Q: The target is the minor tail protein of an unclassified Fromanvirus, possibly just one domain of it.

Target sequence: MSVQIITNDPAAPYAVMSIDITDVDVSTEAAQNALRSAVAEINPAAAYIQVGVETAETVTVGSQAFNVKRQRSFYSLDDYFAYATSA

Starting minibinder sequence: EKEIEALKAAISEAANNGDKKKLKELIEKLKKLKAEAKDPDIANSFYALIIIAKLMKELAPGEALTVKVEFENKKGEIVTISVRARRRHHHN

Computed backbone of the complex, before any changes:
């Protein structure tokens, strides 16, 4: 599983930047607030924030393997936090 | 090739609309195409689309989902088939 925040690049308005948060704890309100603050420090004028969550699995039929990757998109940190704490 | 791209677009459009009936119809069409394919690499491309269409049936309203399926062809090359959809909240 990998988790990335995708937002506008403050140095290049039409470019994007990606922040890997795969190992960032978001299980508590304090941890969530710490992440909000860290992201705001990196990009205080963010025009948008998107969180991508990627999972992968393998499906095998006979001798043929199919690697299946799924990427979910959340369009706010709050939506990601709700997803990450619901399980 | 051109048929695979058309089927990708049809899956995406049906998924955007939350049209589970159309996705089921596309799955059945894909099963027929897979069974008729003489080239195993083409048959595997249709099976990849079946995997994608089945996953797209479960797309929740407002959710965005990209599914990427990779398999190794006879030449040892990685074939990638990818479809993206975002299901509308709106009534279909």
């Amino acid at each position: 599983m990998s988790v990335q925040i995708i937002t506008n690049d403050p140095a290049a308005p039409y470019a994007v930047m990606s922040i890997d948060i795969t190992d960032v704890d978001v299980s508590t309100e304090a941890a969530q607030n710490a992440l909000r603050s860290a992201v705001a420090e990196i990009n205080p004028a963010a025009a948008y924030i998107q969180v991508g969550v990627e999972t992968a699995e393998t499906v095998t039929v006979g001798s043929q393997a199919f690697n299946v990757k799924r990427q979910r998109s959340f369009y706010s940190l709050d939506d990601y936090f709700a997803y990450a704490t619901s399980a | 090739e051109k048929e695979i791209e058309a089927l990708k677009a049809a899956i995406s459009e049906a998924a955007n609309n939350g049209d589970k009936k159309k996705l089921k119809e596309l799955i059945e069409k894909l099963k027929k195409l897979k069974a008729e394919a003489k080239d195993p690499d083409i048959a595997n491309s249709f099976y990849a689309l079946i995997i994608i269409a089945k996953l797209m049936k479960e797309l929740a309203p407002g959710e965005a989902l990209t599914v990427k399926v990779e398999f190794e062809n006879k030449k040892g090359e990685i074939v990638t088939i990818s479809v993206r959809a975002r299901r509308r909240h709106h009534h279909n």

All structures and binding outcomes here are computed predictions, not measurements.

The first design changes the binder's A to W at position 48 and V to Y at position 69. Is it better, worse or a tie?

A: Far worse, by prediction. In the starting binder, V69 on strand 1 rests against target F66 and V68, while A48 on helix 3 only grazes F66. With both enlarged, no reliable binding arrangement emerges. Crowding is plausible, though neither mutation can be blamed alone. The starting binder remains the template, meaning the best design so far, on which the next is built.

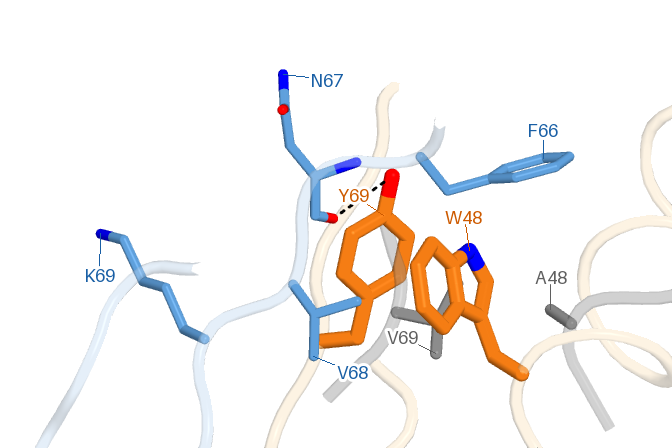
A to W at position 48 and V to Y at position 69, with old side chains gray, new ones orange, and target F66, N67, V68 and K69 blue. In every panel, a dashed line is a polar contact in that particular model; the description keeps to bonds found in a majority of the models.

Q: Is binding tighter or looser after E to K at position 70?

A: Looser, the prediction says. Binder E70 pairs its backbone with target N67, and the lysine version cannot be placed with confidence. Lysine could make the same backbone bond, so the trouble may be its positive charge near target K69.

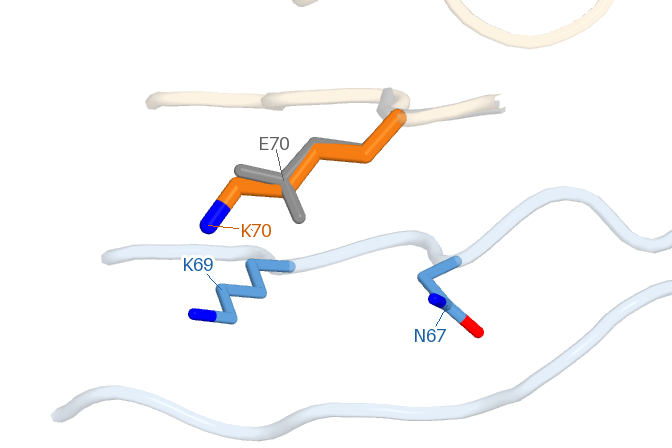
E to K at position 70, overlaid on the template's pose, with target N67 and K69.

Q: Does E to Q at position 72 favour or disfavour complex formation?

A: Neither; predicted formation is about the same, so the template stays. Both residues make a backbone hydrogen bond to target Q64, which suggests that the negative charge matters little at this end of strand 1.

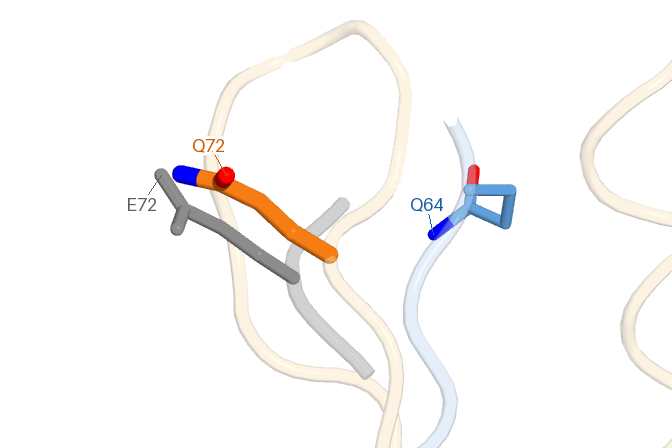
E to Q at position 72, with target Q64.

Q: Would E to K at position 63 make a stronger or a weaker candidate?

A: A much weaker one, as modelled. Binder E63, on strand 1, lies against target R72 and forms a salt bridge with it. With lysine, no convincing complex appears, probably because an attraction between opposite charges has become a repulsion.

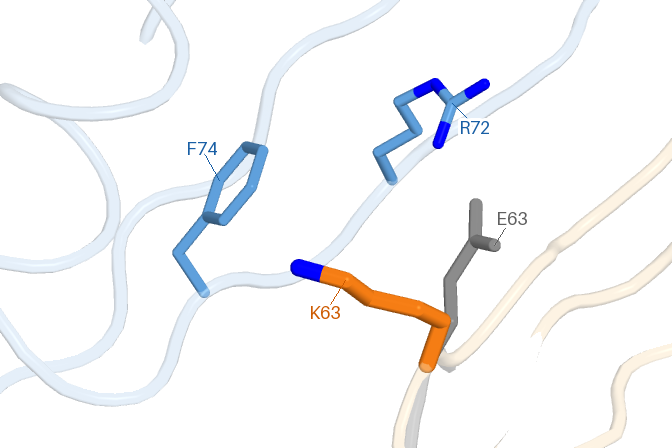
E to K at position 63, overlaid on the template's pose, with target R72 and F74.

Q: How does the design with T to W at position 66 bind compared with the template?

A: It is predicted to bind about as well, and is not kept. The backbone bond from strand 1 to target Q71 survives, and tryptophan adds contact with target K69. However, binder K68 now sits close to that same lysine, and the like charges may offset the extra packing.

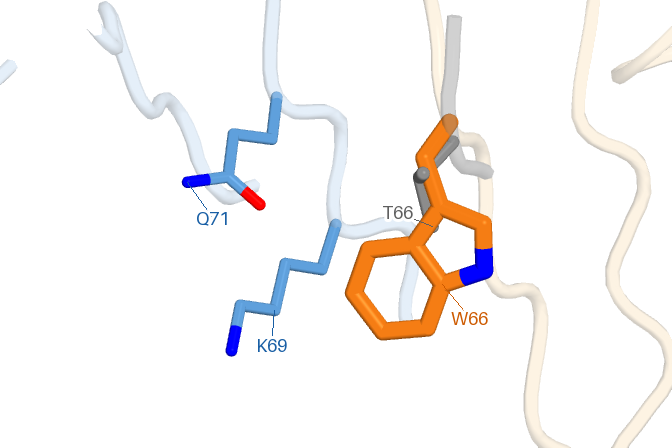
T to W at position 66, with target K69 and Q71.

Q: Is I to L at position 11 harmful or helpful?

A: Neither, going by the prediction, so I11 stays. This position is on binder helix 1, and neither side chain makes lasting contact with the target. Exchanging similar hydrophobic residues away from the interface would be expected to change little.

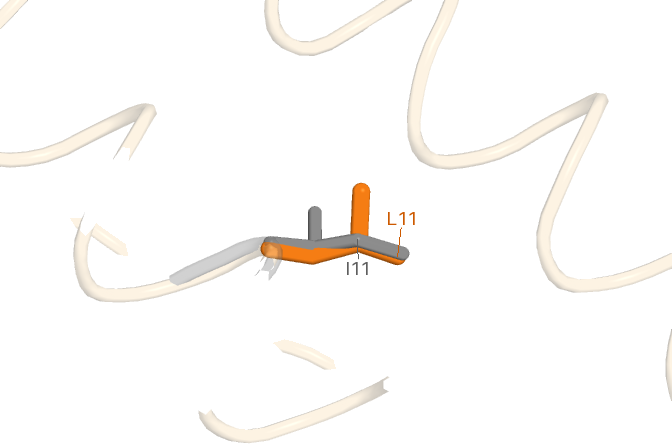
I to L at position 11, with the old binder overlaid on the new pose and no target residue near enough to draw.

Q: How would you tag K to G at position 68: better, worse or tie?

A: A predicted tie, leaving the template as it is. On strand 1, glycine keeps the backbone hydrogen bond that binder K68 makes with target K69. That bond needs no side chain, which may be why the lysine can go at little cost.

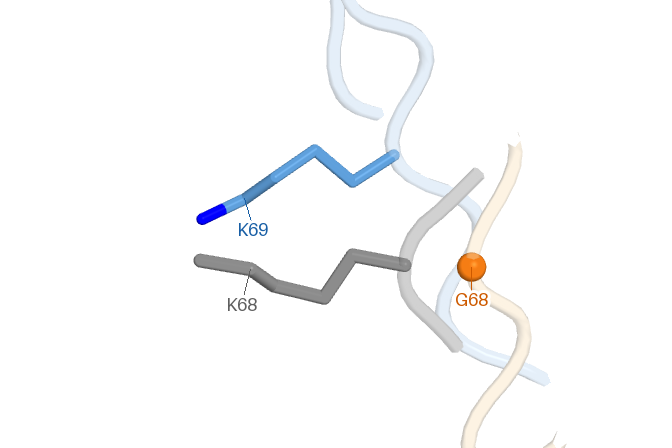
K to G at position 68, with target K69.

Q: Tighter or looser binding after Y to W at position 47?

A: Neither, really, in the modelled complex, and Y47 stays. From helix 3, either ring covers target V61 and F66. Tyrosine seems to serve this hydrophobic patch well enough, and the larger ring finds no new partner.

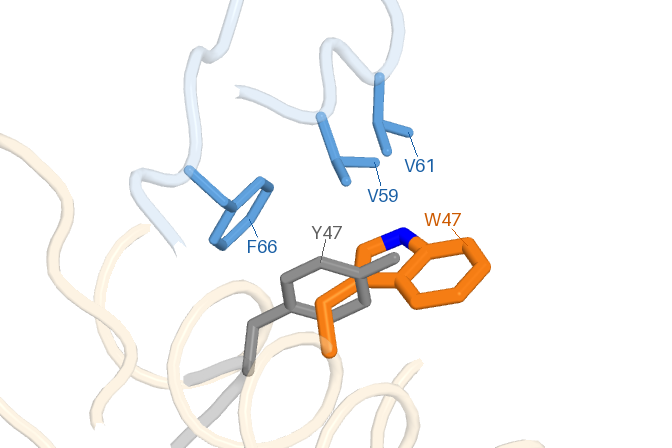
Y to W at position 47, with target V59, V61 and F66.

Q: Is complex formation favoured or disfavoured by L to F at position 55?

A: Favoured, according to the prediction. Binder L55, on helix 3, touches target R70, whereas phenylalanine reaches both R70 and V68. Binder V67 also comes into contact with R70. The broader ring probably fills the space between the target's valine and the long arginine side chain more fully. This design becomes the template.

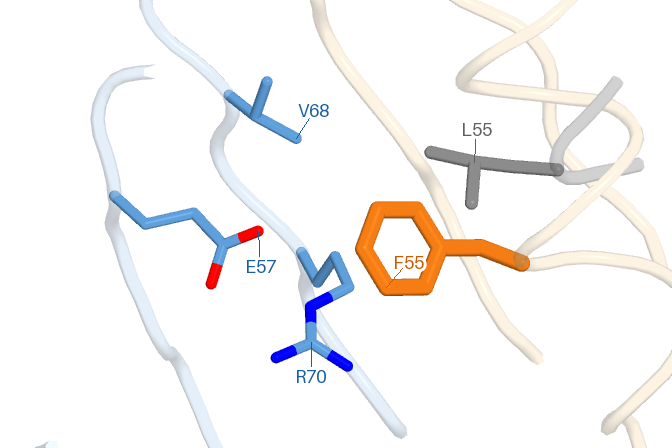
L to F at position 55, with target E57, V68 and R70.

Q: Would E to A at position 63, together with A to Y at position 64, give a stronger or a weaker candidate?

A: Much weaker, it seems from the prediction. In the template, binder E63 forms a salt bridge with target R72 and touches F74, while binder A64 pairs with the backbone of target S73 and touches Y75. Neither replacement holds a steady contact. The binder shifts, its F55 leaving target V68 and its R86 leaving target Y75. Lost charge, added bulk or both could be responsible.

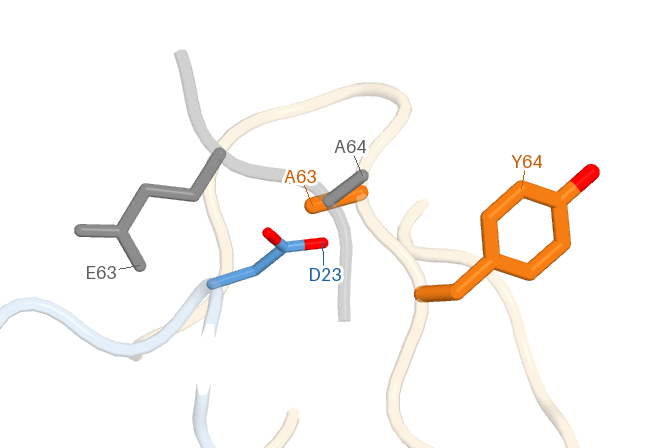
E to A at position 63 and A to Y at position 64, with the old binder overlaid on the new pose and target D23 drawn.

Q: How does binding compare with the template after Y to I at position 47 and A to M at position 64?

A: It is predicted to be weaker. Binder I47 still meets target V61 and F66. Methionine keeps alanine's backbone bond to target S73 and its contact with Y75, and also presses on S73. Elsewhere, binder I51 gains contact with target V59, and binder E63 with target R72. These added contacts don't explain the decline, and the two mutations' effects cannot be separated here.

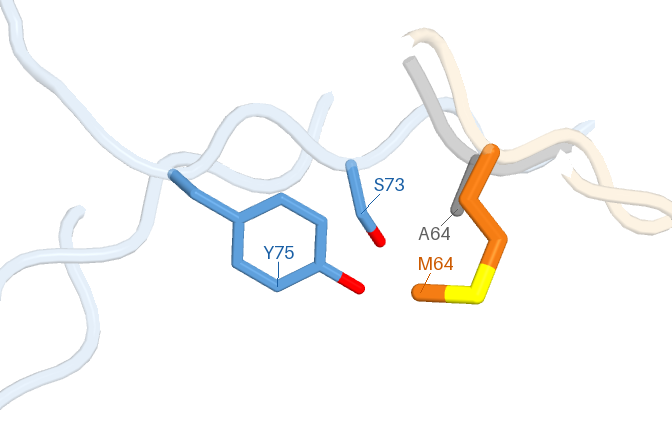
A to M at position 64, with target S73 and Y75.

Q: Is A to H at position 64, by itself, harmful or helpful?

A: Harmful, as computed. Histidine retains the backbone bond to target S73 and leans on both S73 and Y75, but binder R86 loses its contact with Y75. A larger side chain here may disturb the fit around it.

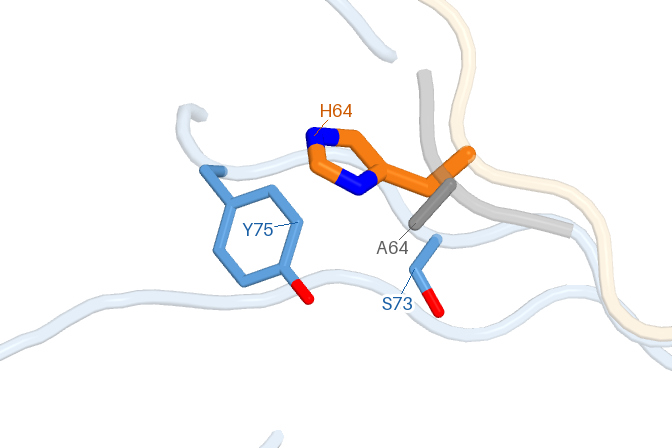
A to H at position 64, with target S73 and Y75.

Q: Better, worse or tie for A to L at position 64?

A: Worse, by prediction. Leucine keeps the backbone bond but packs against target S73 in place of Y75, while binder E63 gains packing against target R72. Every design with a larger residue at position 64 has fallen behind, including two with no other mutation, so alanine's small size probably suits this spot.

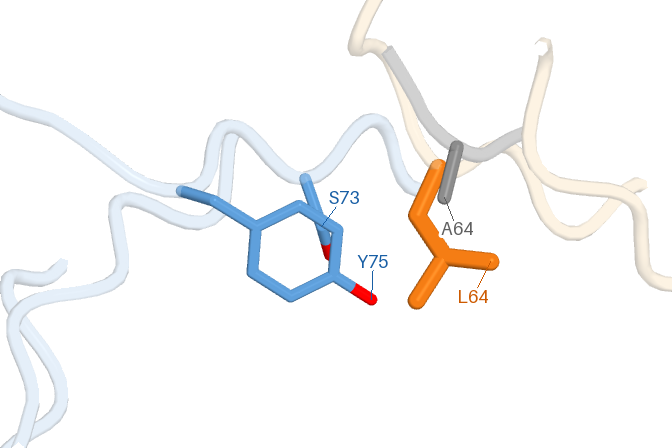
A to L at position 64, with target S73 and Y75.

Q: Does E to D at position 63 make binding tighter or looser?

A: Looser is the prediction. Like glutamate, aspartate forms the salt bridge with target R72 and touches F74, so the contacts alone don't account for the difference. Its shorter reach may make the geometry less comfortable.

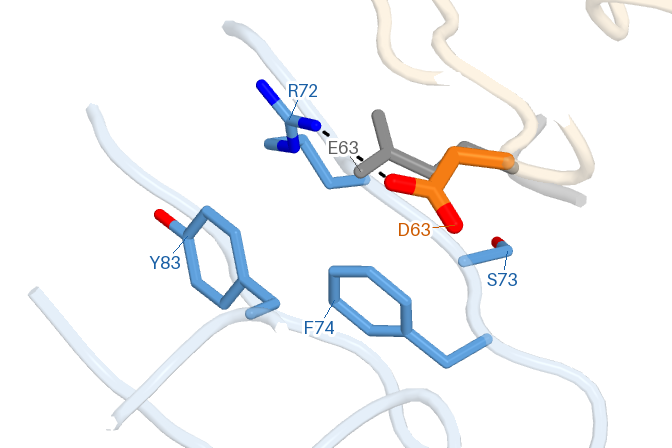
E to D at position 63, with target R72, S73, F74 and Y83.

Q: Do F to W at position 55 and E to P at position 63 together favour or disfavour the complex?

A: They are predicted to disfavour it strongly. The template has F55 against target V68 and R70, and E63 against target R72 and F74, but this design finds no dependable placement. Proline removes the charge and fits poorly in strands, while tryptophan may be too bulky. Either could contribute.

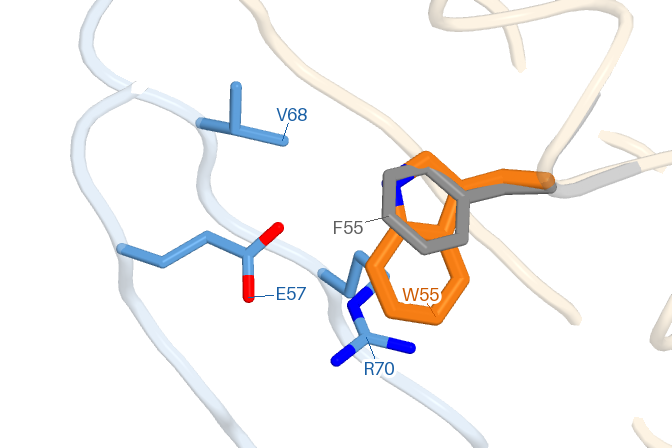
F to W at position 55, overlaid on the template's pose, with target E57, V68 and R70.

Q: Is the design with F to D at position 55 and R to M at position 84 a stronger or a weaker candidate?

A: Stronger, as modelled. Aspartate gives up phenylalanine's contact with target V68, but stays against R70 and adds a salt bridge to it. On binder strand 2, methionine loses the hydrogen bond that R84 makes to target Y75 and has no consistent target partner. Binder E63 also gains packing against target R72. The new charge pair is an appealing explanation, but neither mutation is tested alone, so the credit belongs to the combination. Both are carried into the new template.

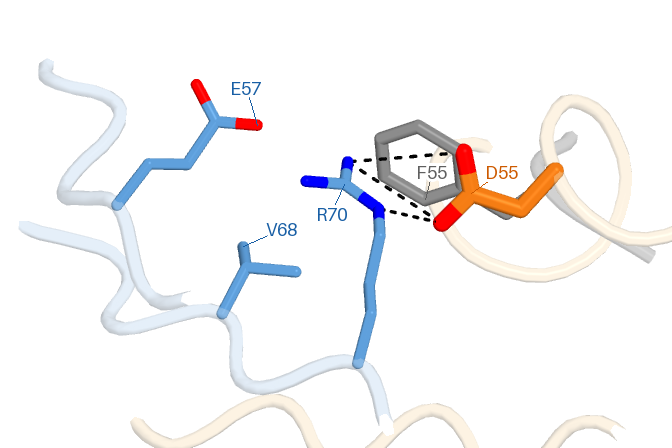
F to D at position 55, with target E57, V68 and R70.

Q: How does the design with K to T at position 68 bind compared with that template?

A: It is expected to bind more weakly, so K68 stays. The backbone bond to target K69 persists, but binder E63 loses its packing against target R72, and H89, in a binder loop, loses a hydrogen bond to target D79. Since glycine is tolerated here in an earlier template, the cause may be threonine's branched shape or the changed background more than the missing lysine. The local contacts don't settle it.

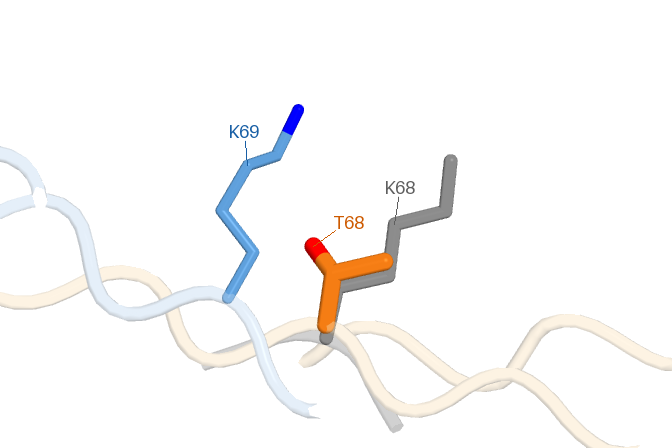
K to T at position 68, with target K69.

Q: Which design is best overall?

A: The one that differs from the start by L to D at position 55 and R to M at position 84. It is predicted to bind far better than the starting binder, and its interface is modelled with confidence.

Its sequence is: EKEIEALKAAISEAANNGDKKKLKELIEKLKKLKAEAKDPDIANSFYALIIIAKDMKELAPGEALTVKVEFENKKGEIVTISVMARRRHHHN

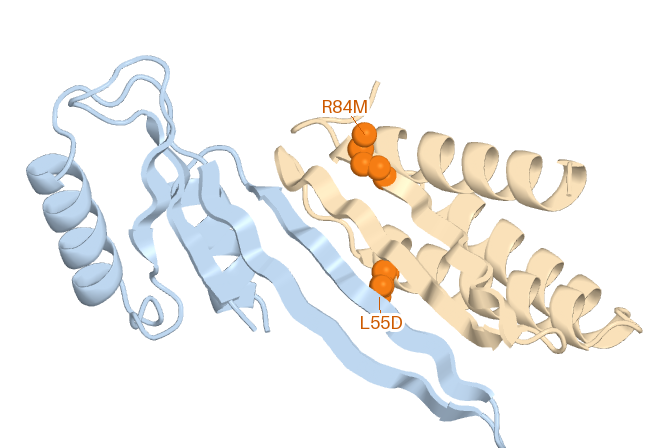
The whole final complex, with the target pale blue, the binder pale orange, and the changed binder side chains D55 and M84 as orange spheres.

Q: What does this target want from a binder?

A: The predictions favour a binder strand running along the target's own, with binder A64, T66, K68 and E70 bonded backbone to backbone with target S73, Q71, K69 and N67. Beside it, they favour hydrophobic cover for target V61, F66 and V68, supplied by binder Y47, I51, V69 and F71. Binder N44 and E72 hydrogen-bond to target Q64 at one end, while binder R86 and H89 meet target Y75 and D79 at the other.

They also favour acidic partners for the target's arginines. Binder position 63 does best with glutamate facing R72, and even aspartate falls short. At position 55, facing R70, phenylalanine improves on leucine, and aspartate does better still when accompanied by M84. Position 64 is best kept small, whereas tryptophan at 47 or 66 and glutamine at 72 make little difference.

The binder changes to avoid, on these predictions, are lysine at 63 or 70, bulk at 64, threonine at 68, and large aromatic rings at 48 and 69 together.